# Mutations at the interface of a nanobody and a DUF1413 domain

A phenylalanine, set in a helix beside a stretch of strands and loops, was the only aromatic residue of the site studied here. The target was a DUF1413 domain-containing protein from Bacillota, possibly represented by a single domain, and the binder was a nanobody. Nothing was measured experimentally: all structures and effects on binding were computed.

Target sequence: MIITSETSLSDLFEIAIKATKDLSPNEEFIVKDLFRGFEWNRIPKGNRTKLGSQFFTYVNSNKCENIIALGKTAQNQQRYKSTI

Starting nanobody: DVQLVESGGGLVQAGGSLRLSCAASGFTFGDSTMYWGRQAPGKGREWVSGIKPGKTTTAYASSVKGRFTISRDNAKNTLYLQMNNLKPEDTALYYCARLVWSISGGLVDYYYHWGQGTQVTVSS

Folding the sequences together gives this model.
């Protein structure tokens, strides 16, 4: 799927979830890392914020057993770690 | 009211061990992701370890992996940190924390509720 400024939040979220399947065990990441740099730059700032919130909610739900939220980076970005 | 009370800190020689405890009250402990953090003198607070309610999903900072073990006893509302092979750089005030979060309008707002901390000092 080609990401544009018009790509829906639900599609962006599904892309992010699918990308987590390629993480190595104990790999730390922020949501931005789940996209290629040029893909991330296409996403409007408002949708980056909403995507971050939606991903955080997923991680802290009972539907996500394999990712744990860590603290934020010095740049106020939420960190995560895959545990499988 | 949420309370987190850490204990088990002290002075120990390098290579030694300590076990920290965090007694929790005022929330459903068994449903919460719990964390340990630490703050060395003159430095910012550093994330150390986390554990999800299921007890088997754990994470560690690279500086402590293989030496520290986080665990929880949901029946006793208690979080633990077993610290082995302690080094002088592990000297810090150690805090347990609970992640508190809510959702409004598709946006998440969150913060960590930290305890008062327990001092760990590792001499060379």
């Amino acid at each position: 799927m080609i990401i544009t400024s018009e790509t829906s939040l639900s599609d962006l979220f599904e892309i992010a979830i699918k990308a987590t399947k390629d993480l190595s065990p104990n790999e730390e990441f922020i949501v931005k890392d789940l996209f290629r740099g040029f893909e991330w730059n296409r996403i409007p700032k408002g949708n980056r914020t909403k995507l971050g919130s939606q991903f955080f909610t997923y991680v802290n739900s009972n539907k996500c057993e394999n990712i744990i939220a860590l603290g934020k980076t010095a740049q106020n970005q939420q960190r995560y770690k895959s545990t499988i | 009211d949420v309370q987190l009370v850490e204990s088990g800190g002290g002075l120990v020689q390098a290579g030694g061990s300590l076990r920290l405890s965090c007694a929790a009250s005022g929330f459903t402990f068994g449903d919460s992701t719990m964390y340990w953090g630490r703050q060395a003198p003159g430095k910012g607070r550093e994330w150390v370890s986390g554990i999800k309610p299921g007890k088997t999903t754990t994470a560690y900072a690279s500086s402590v992996k293989g030496r520290f073990t986080i665990s929880r006893d949901n029946a006793k509302n208690t979080l633990y940190l077993q610290m082995n092979n302690l080094k002088p750089e592990d000297t810090a005030l150690y805090y347990c924390a609970r992640l508190v979060w809510s959702i409004s309008g598709g946006l998440v707002d969150y913060y960590y509720h930290w305890g008062q901390g327990t001092q760990v000092t590792v001499s060379s």

Residues were numbered sequentially along each chain, rather than by an antibody scheme. Each candidate was made from, and compared with, the best design so far, termed the incumbent. All mutations were in the nanobody.

## Ala59Met

Ala59Met made little difference to predicted binding, and the incumbent stayed. In CDR2, alanine had only grazed target Ile68, Leu70 and Lys81, whereas methionine lay against Ile68, Lys81 and Thr83. There was apparently room for a longer side chain, but no net benefit.

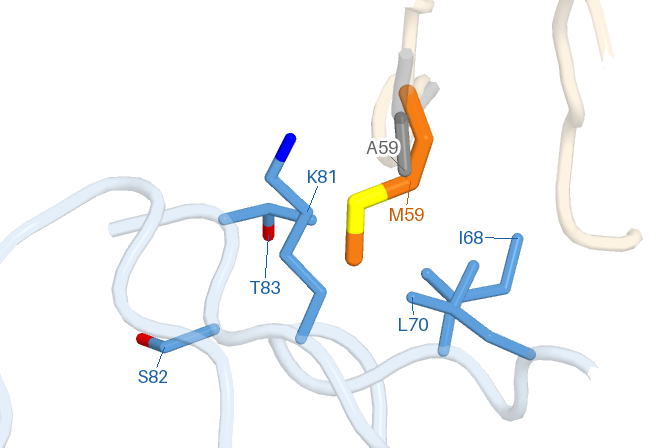
Ala59Met, with the old side chain gray, the new one orange, and target Ile68, Leu70, Lys81, Ser82 and Thr83 blue. Only one of the repeated predictions is pictured each time, with dashes for its possible hydrogen bonds; the text goes by what most predictions agree on, which may be fewer bonds.

## Ala59Glu and Gly106His

Introduced into the incumbent, Ala59Glu and Gly106His impaired predicted binding and were dropped. Ala59 had sat near target Ile68, Leu70 and Lys81, and Gly106 of CDR3 had brushed target Lys50 and Ser53. The candidate could not be placed reliably, and neither mutation could be blamed individually.

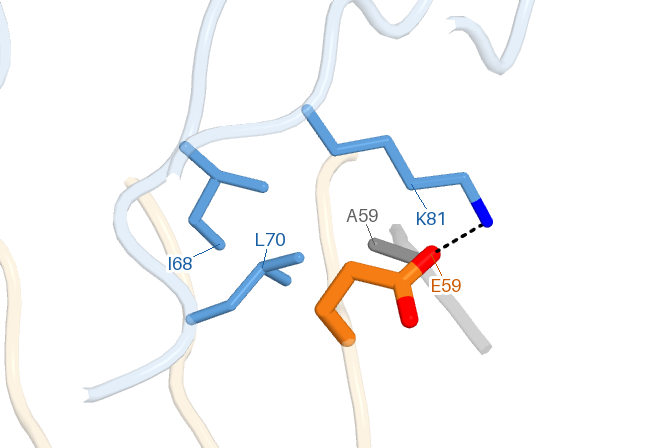
Ala59Glu beside target Ile68, Leu70 and Lys81.

## Thr33Ile

The Thr33Ile candidate seemed, in the model, to bind about as strongly as the incumbent and was not adopted. This CDR1 position kept its contact with target Ile68 and now also reached Asn60, suggesting that the threonine hydroxyl was dispensable and the extra contact of little value.

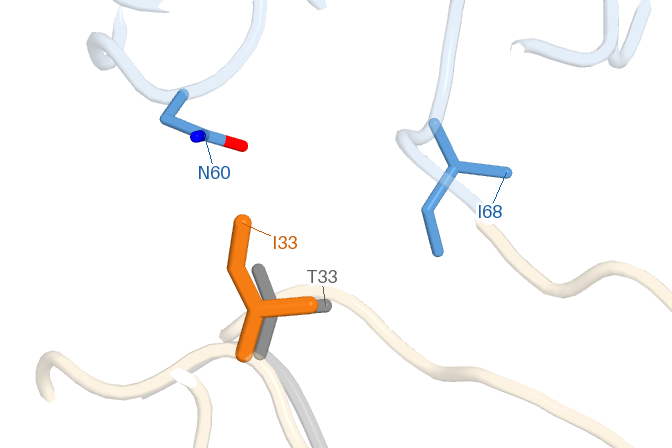
Thr33Ile with target Asn60 and Ile68.

## Gly50Tyr

Gly50Tyr made predicted binding weaker and was discarded. The CDR2 glycine had lightly touched target Ile68, and no dependable complex emerged with tyrosine. An aromatic ring may have crowded a space that glycine left open.

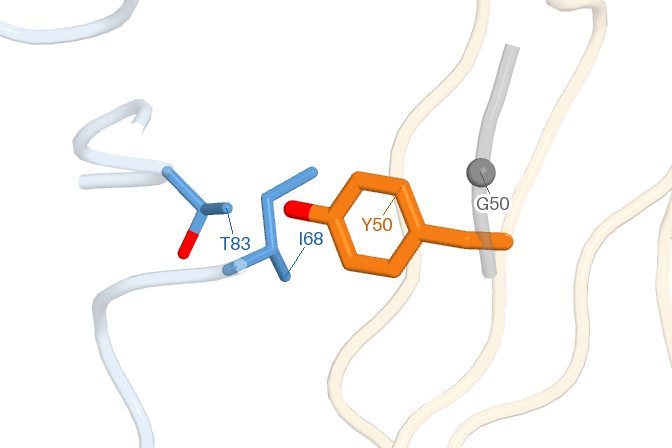
Gly50Tyr near target Ile68 and Thr83.

## Leu99Thr

Swapped into the incumbent, Leu99Thr impaired computed binding and was rejected. In CDR3, leucine had rested against Phe56 and Asn60 of the target helix. The new arrangement was uncertain, but the shorter, more polar threonine probably covered the phenylalanine less well.

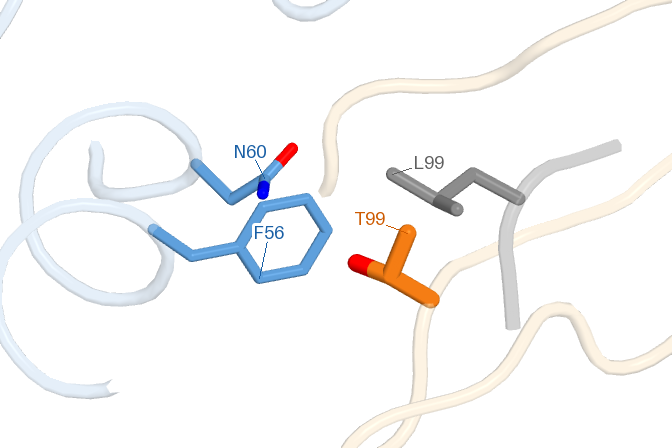
Leu99Thr with target Phe56 and Asn60.

## Lys52Trp

The Lys52Trp candidate was predicted to bind less strongly than the incumbent, which remained. Lys52 of CDR2 had packed against target Ile68 and hydrogen-bonded to the backbone of Val59, Cys64 and Ile67, where the helix gave way to a loop and strand. Tryptophan yielded no trustworthy placement. Its rigid ring presumably could not imitate a flexible amine donating to several carbonyl oxygens.

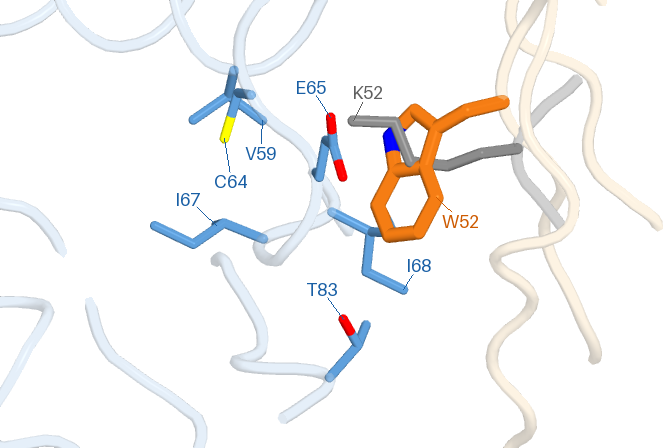
Lys52Trp among target Val59, Cys64, Glu65, Ile67, Ile68 and Thr83.

## Tyr35Arg

Tyr35Arg made modelled binding weaker and was not kept. The CDR1 tyrosine had hydrogen-bonded to the backbone of target Ala69, while arginine left the complex poorly defined. Arginine can also donate hydrogen bonds, so its shape or charge may have been the difficulty beside this largely nonpolar stretch of strand.

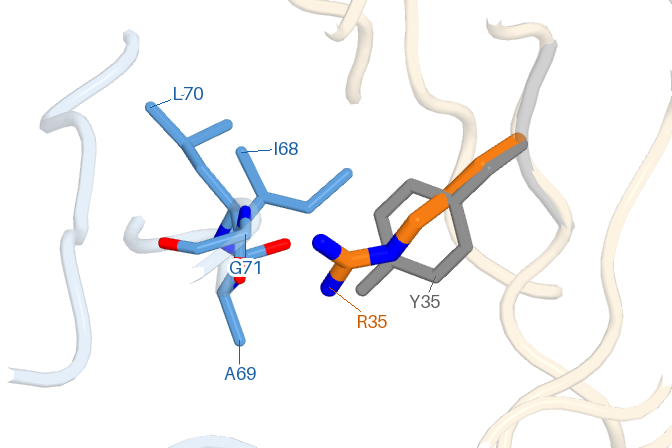
Tyr35Arg laid onto the earlier design's pose, with target Ile68, Ala69, Leu70 and Gly71.

## Lys52Ala

Placed in the incumbent, Lys52Ala impaired predicted binding and was set aside. No reliable geometry resulted, but a methyl group could not have supplied lysine's hydrogen bonds to target Val59, Cys64 and Ile67. With small and large replacements both unfavorable, loss of the amine was a likelier explanation than crowding alone.

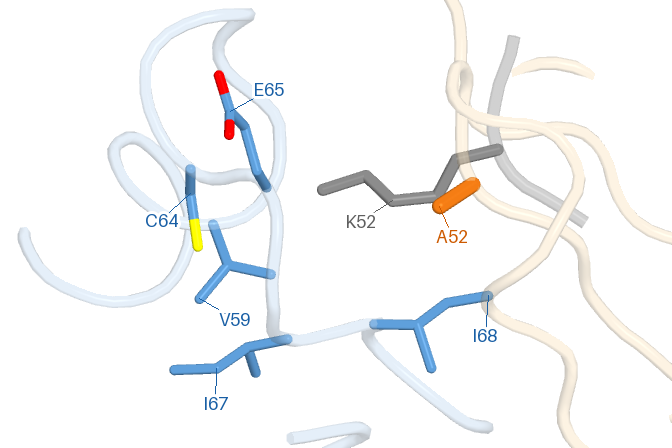
Lys52Ala with target Val59, Cys64, Glu65, Ile67 and Ile68.

## Tyr110Ser

The Tyr110Ser candidate was computed to bind more strongly than the incumbent and replaced it. In CDR3, tyrosine had lain against target Phe56 and Lys72 and hydrogen-bonded to Gln78. Serine kept the bond to Gln78 without the ring's packing.

Nearby, the backbone of binder Val108 switched its hydrogen bond from target Ser53 to Lys72, and that of binder Gly106 took up Ser53. Framework Trp47 also reached target Lys81. Removing the bulky ring may have let the loop settle more comfortably.

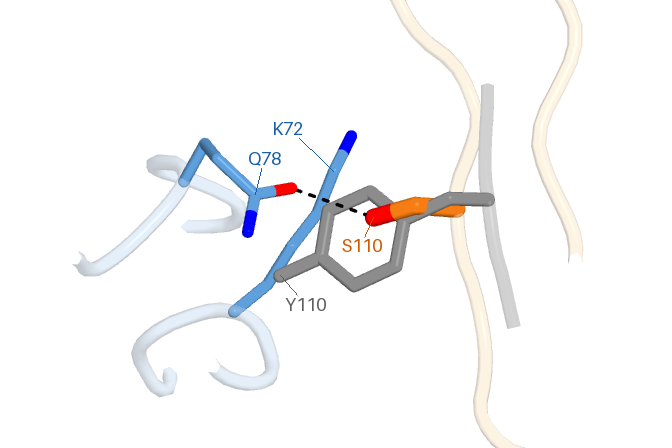
Tyr110Ser, with the old binder laid onto the new pose, beside target Lys72 and Gln78.

## Lys52Gln

Lys52Gln made predicted binding weaker, so the Ser110 incumbent stood. Glutamine still contacted target Ile68 and bonded to the backbone of Val59 and Ile67, but it lost Cys64. A neutral amide appeared to be only a partial substitute for the charged amine.

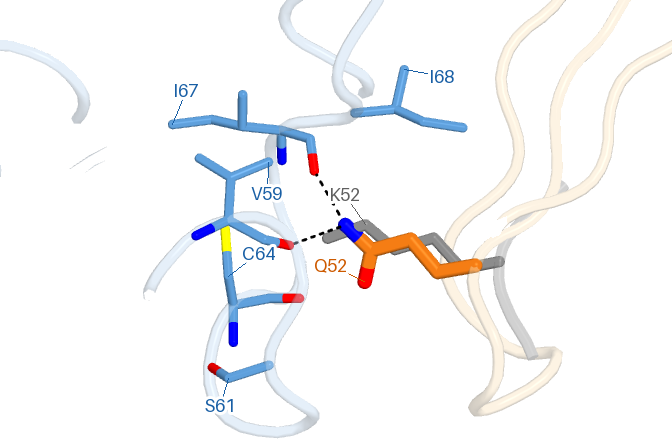
Lys52Gln with target Val59, Ser61, Cys64, Ile67 and Ile68.

## Gly50Glu and Val108Ala

Swapped in together, Gly50Glu and Val108Ala severely impaired modelled binding and were rejected. Gly50 had adjoined target Ile68, while Val108 had covered target Ser53 and Phe56 and bonded to Lys72 through its backbone. The candidate had no well-defined position on the target. A charge beside isoleucine, reduced cover of the phenylalanine, or both could have been responsible.

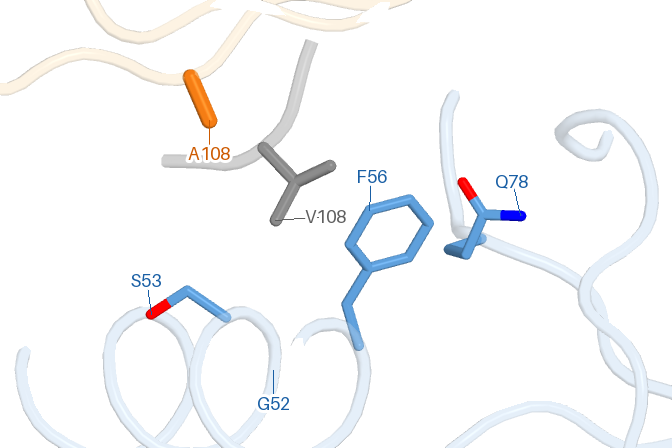
Val108Ala laid onto the earlier design's pose, with target Gly52, Ser53, Phe56 and Gln78.

## Lys52Leu

The Lys52Leu candidate was expected to bind far less strongly than the incumbent, which was retained. Its placement was unresolved. Leucine offered hydrocarbon that might suit target Ile68, but no side-chain donor for the backbone of Val59, Cys64 or Ile67, again suggesting that the polar tip of lysine mattered most.

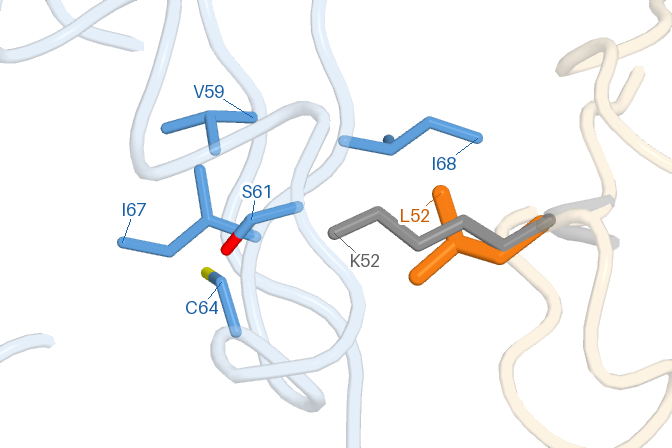
Lys52Leu laid onto the earlier design's pose, with target Val59, Ser61, Cys64, Ile67 and Ile68.

## Ser110Gln

Ser110Gln left predicted binding about the same, and serine stayed. Glutamine exchanged the hydrogen bond to target Gln78 for packing against Phe56. The backbone of binder Val108 returned from target Lys72 to Ser53, and the contacts recently gained by binder Gly106 and Trp47 disappeared. These particular contacts therefore seemed replaceable, and did not by themselves explain the advantage over tyrosine.

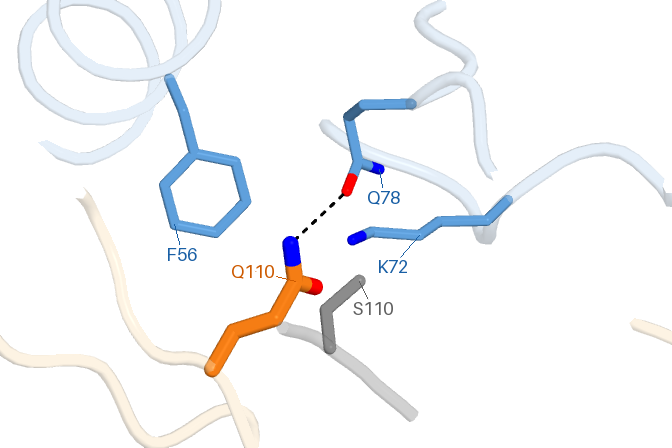
Ser110Gln with target Phe56, Lys72 and Gln78.

## Thr58Arg and Leu107Gly

Added to the incumbent, Thr58Arg and Leu107Gly boosted predicted binding, and both were carried forward. In CDR2, Arg58 merely skimmed target Thr83, as threonine had. In CDR3, Gly107 gave up leucine's packing against target Thr49, making only slight contact there and at Ser53. Binder Tyr35 also lost its packing against target Ala69, and Gly106 its bond to Ser53. The contacts did not explain the gain, and neither mutation was tested alone.

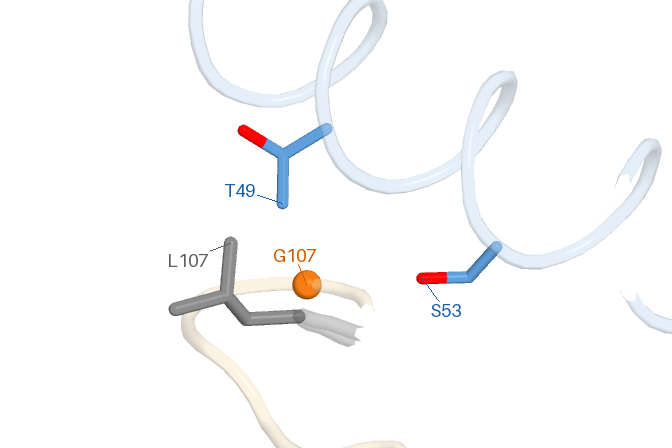
Leu107Gly beside target Thr49 and Ser53.

## Thr57Arg

The Thr57Arg candidate seemed, by computation, to bind more strongly than the incumbent and succeeded it. In CDR2, threonine had hydrogen-bonded to the backbone of target Glu65. Arginine bonded to target Thr83 instead, while still packing against both residues, and its charge may have suited the nearby glutamate.

New hydrogen bonds also joined the backbone of binder Arg58 to that of target Ile84, and the backbone of framework Tyr60 to target Asn26. Binder Lys52 gained contact with target Glu65. The benefit plausibly came from closer engagement of this whole segment.

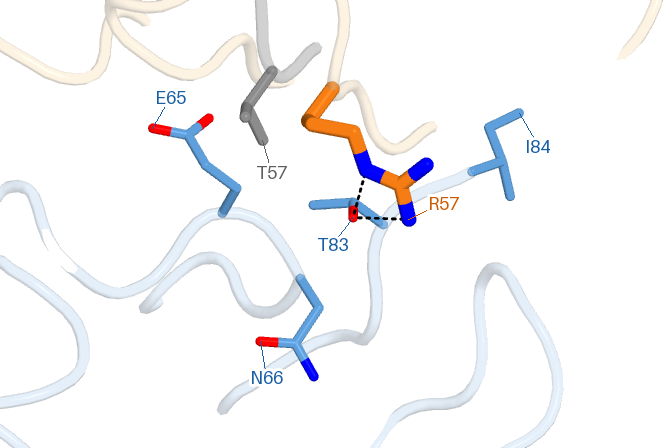
Thr57Arg with target Glu65, Asn66, Thr83 and Ile84.

## Lys52Gln and Arg57Thr

Lys52Gln with Arg57Thr made predicted binding much weaker, and the incumbent held. Gln52 kept target Ile67 and Ile68 but lost Val59, Cys64 and Glu65. Thr57 bonded through its backbone to target Glu65 and lost Thr83, while the backbone bonds of binder Arg58 and Tyr60 vanished. New bonds from binder Lys55 to the backbone of target Val59, Ser61 and Cys64 evidently did not compensate. The earlier single mutations suggested that both changes contributed.

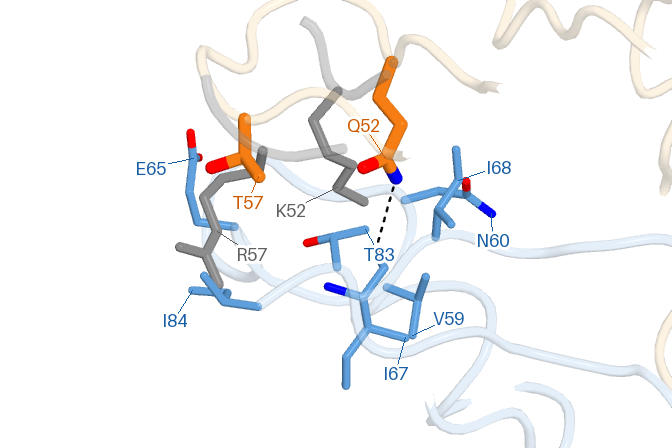
Lys52Gln and Arg57Thr with target Val59, Asn60, Glu65, Ile67, Ile68, Thr83 and Ile84.

## Thr57Arg, Thr58Arg, Leu107Gly and Tyr110Ser combined

The best design overall carried these four mutations. It was predicted to bind far better than the starting nanobody, with a confidently modelled interface.

Final nanobody: DVQLVESGGGLVQAGGSLRLSCAASGFTFGDSTMYWGRQAPGKGREWVSGIKPGKTRRAYASSVKGRFTISRDNAKNTLYLQMNNLKPEDTALYYCARLVWSISGGGVDSYYHWGQGTQVTVSS

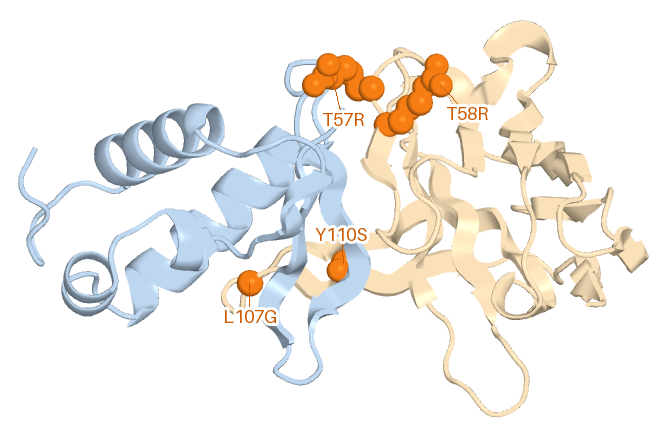
The whole final complex, with the target pale blue, the binder pale orange, and side chains that differ from the start as orange spheres.

The predictions favored a binder that satisfied the target's exposed backbone. The clearest preference was for lysine at position 52, donating to target Val59, Cys64 and Ile67. Arginine was preferred to threonine at 57, beside target Glu65 and Thr83. Along the target strand from Ile68 to Gly71, the binder's aromatic Tyr35, Trp47 and Tyr112 supplied packing, and the tyrosines bonded to the backbone, although only Tyr35 was varied.

Around target Phe56, the favored design kept hydrophobic Leu99, Trp101 and Val108, of which only Leu99 was tested alone, with serine or glutamine rather than tyrosine at 110. Arg58 and Gly107 were supported only as a pair, and larger nonpolar residues at 33 and 59 brought no clear benefit. The predictions argued against replacing Lys52, putting arginine at 35 or threonine at 99, and introducing a bulky side chain at Gly50.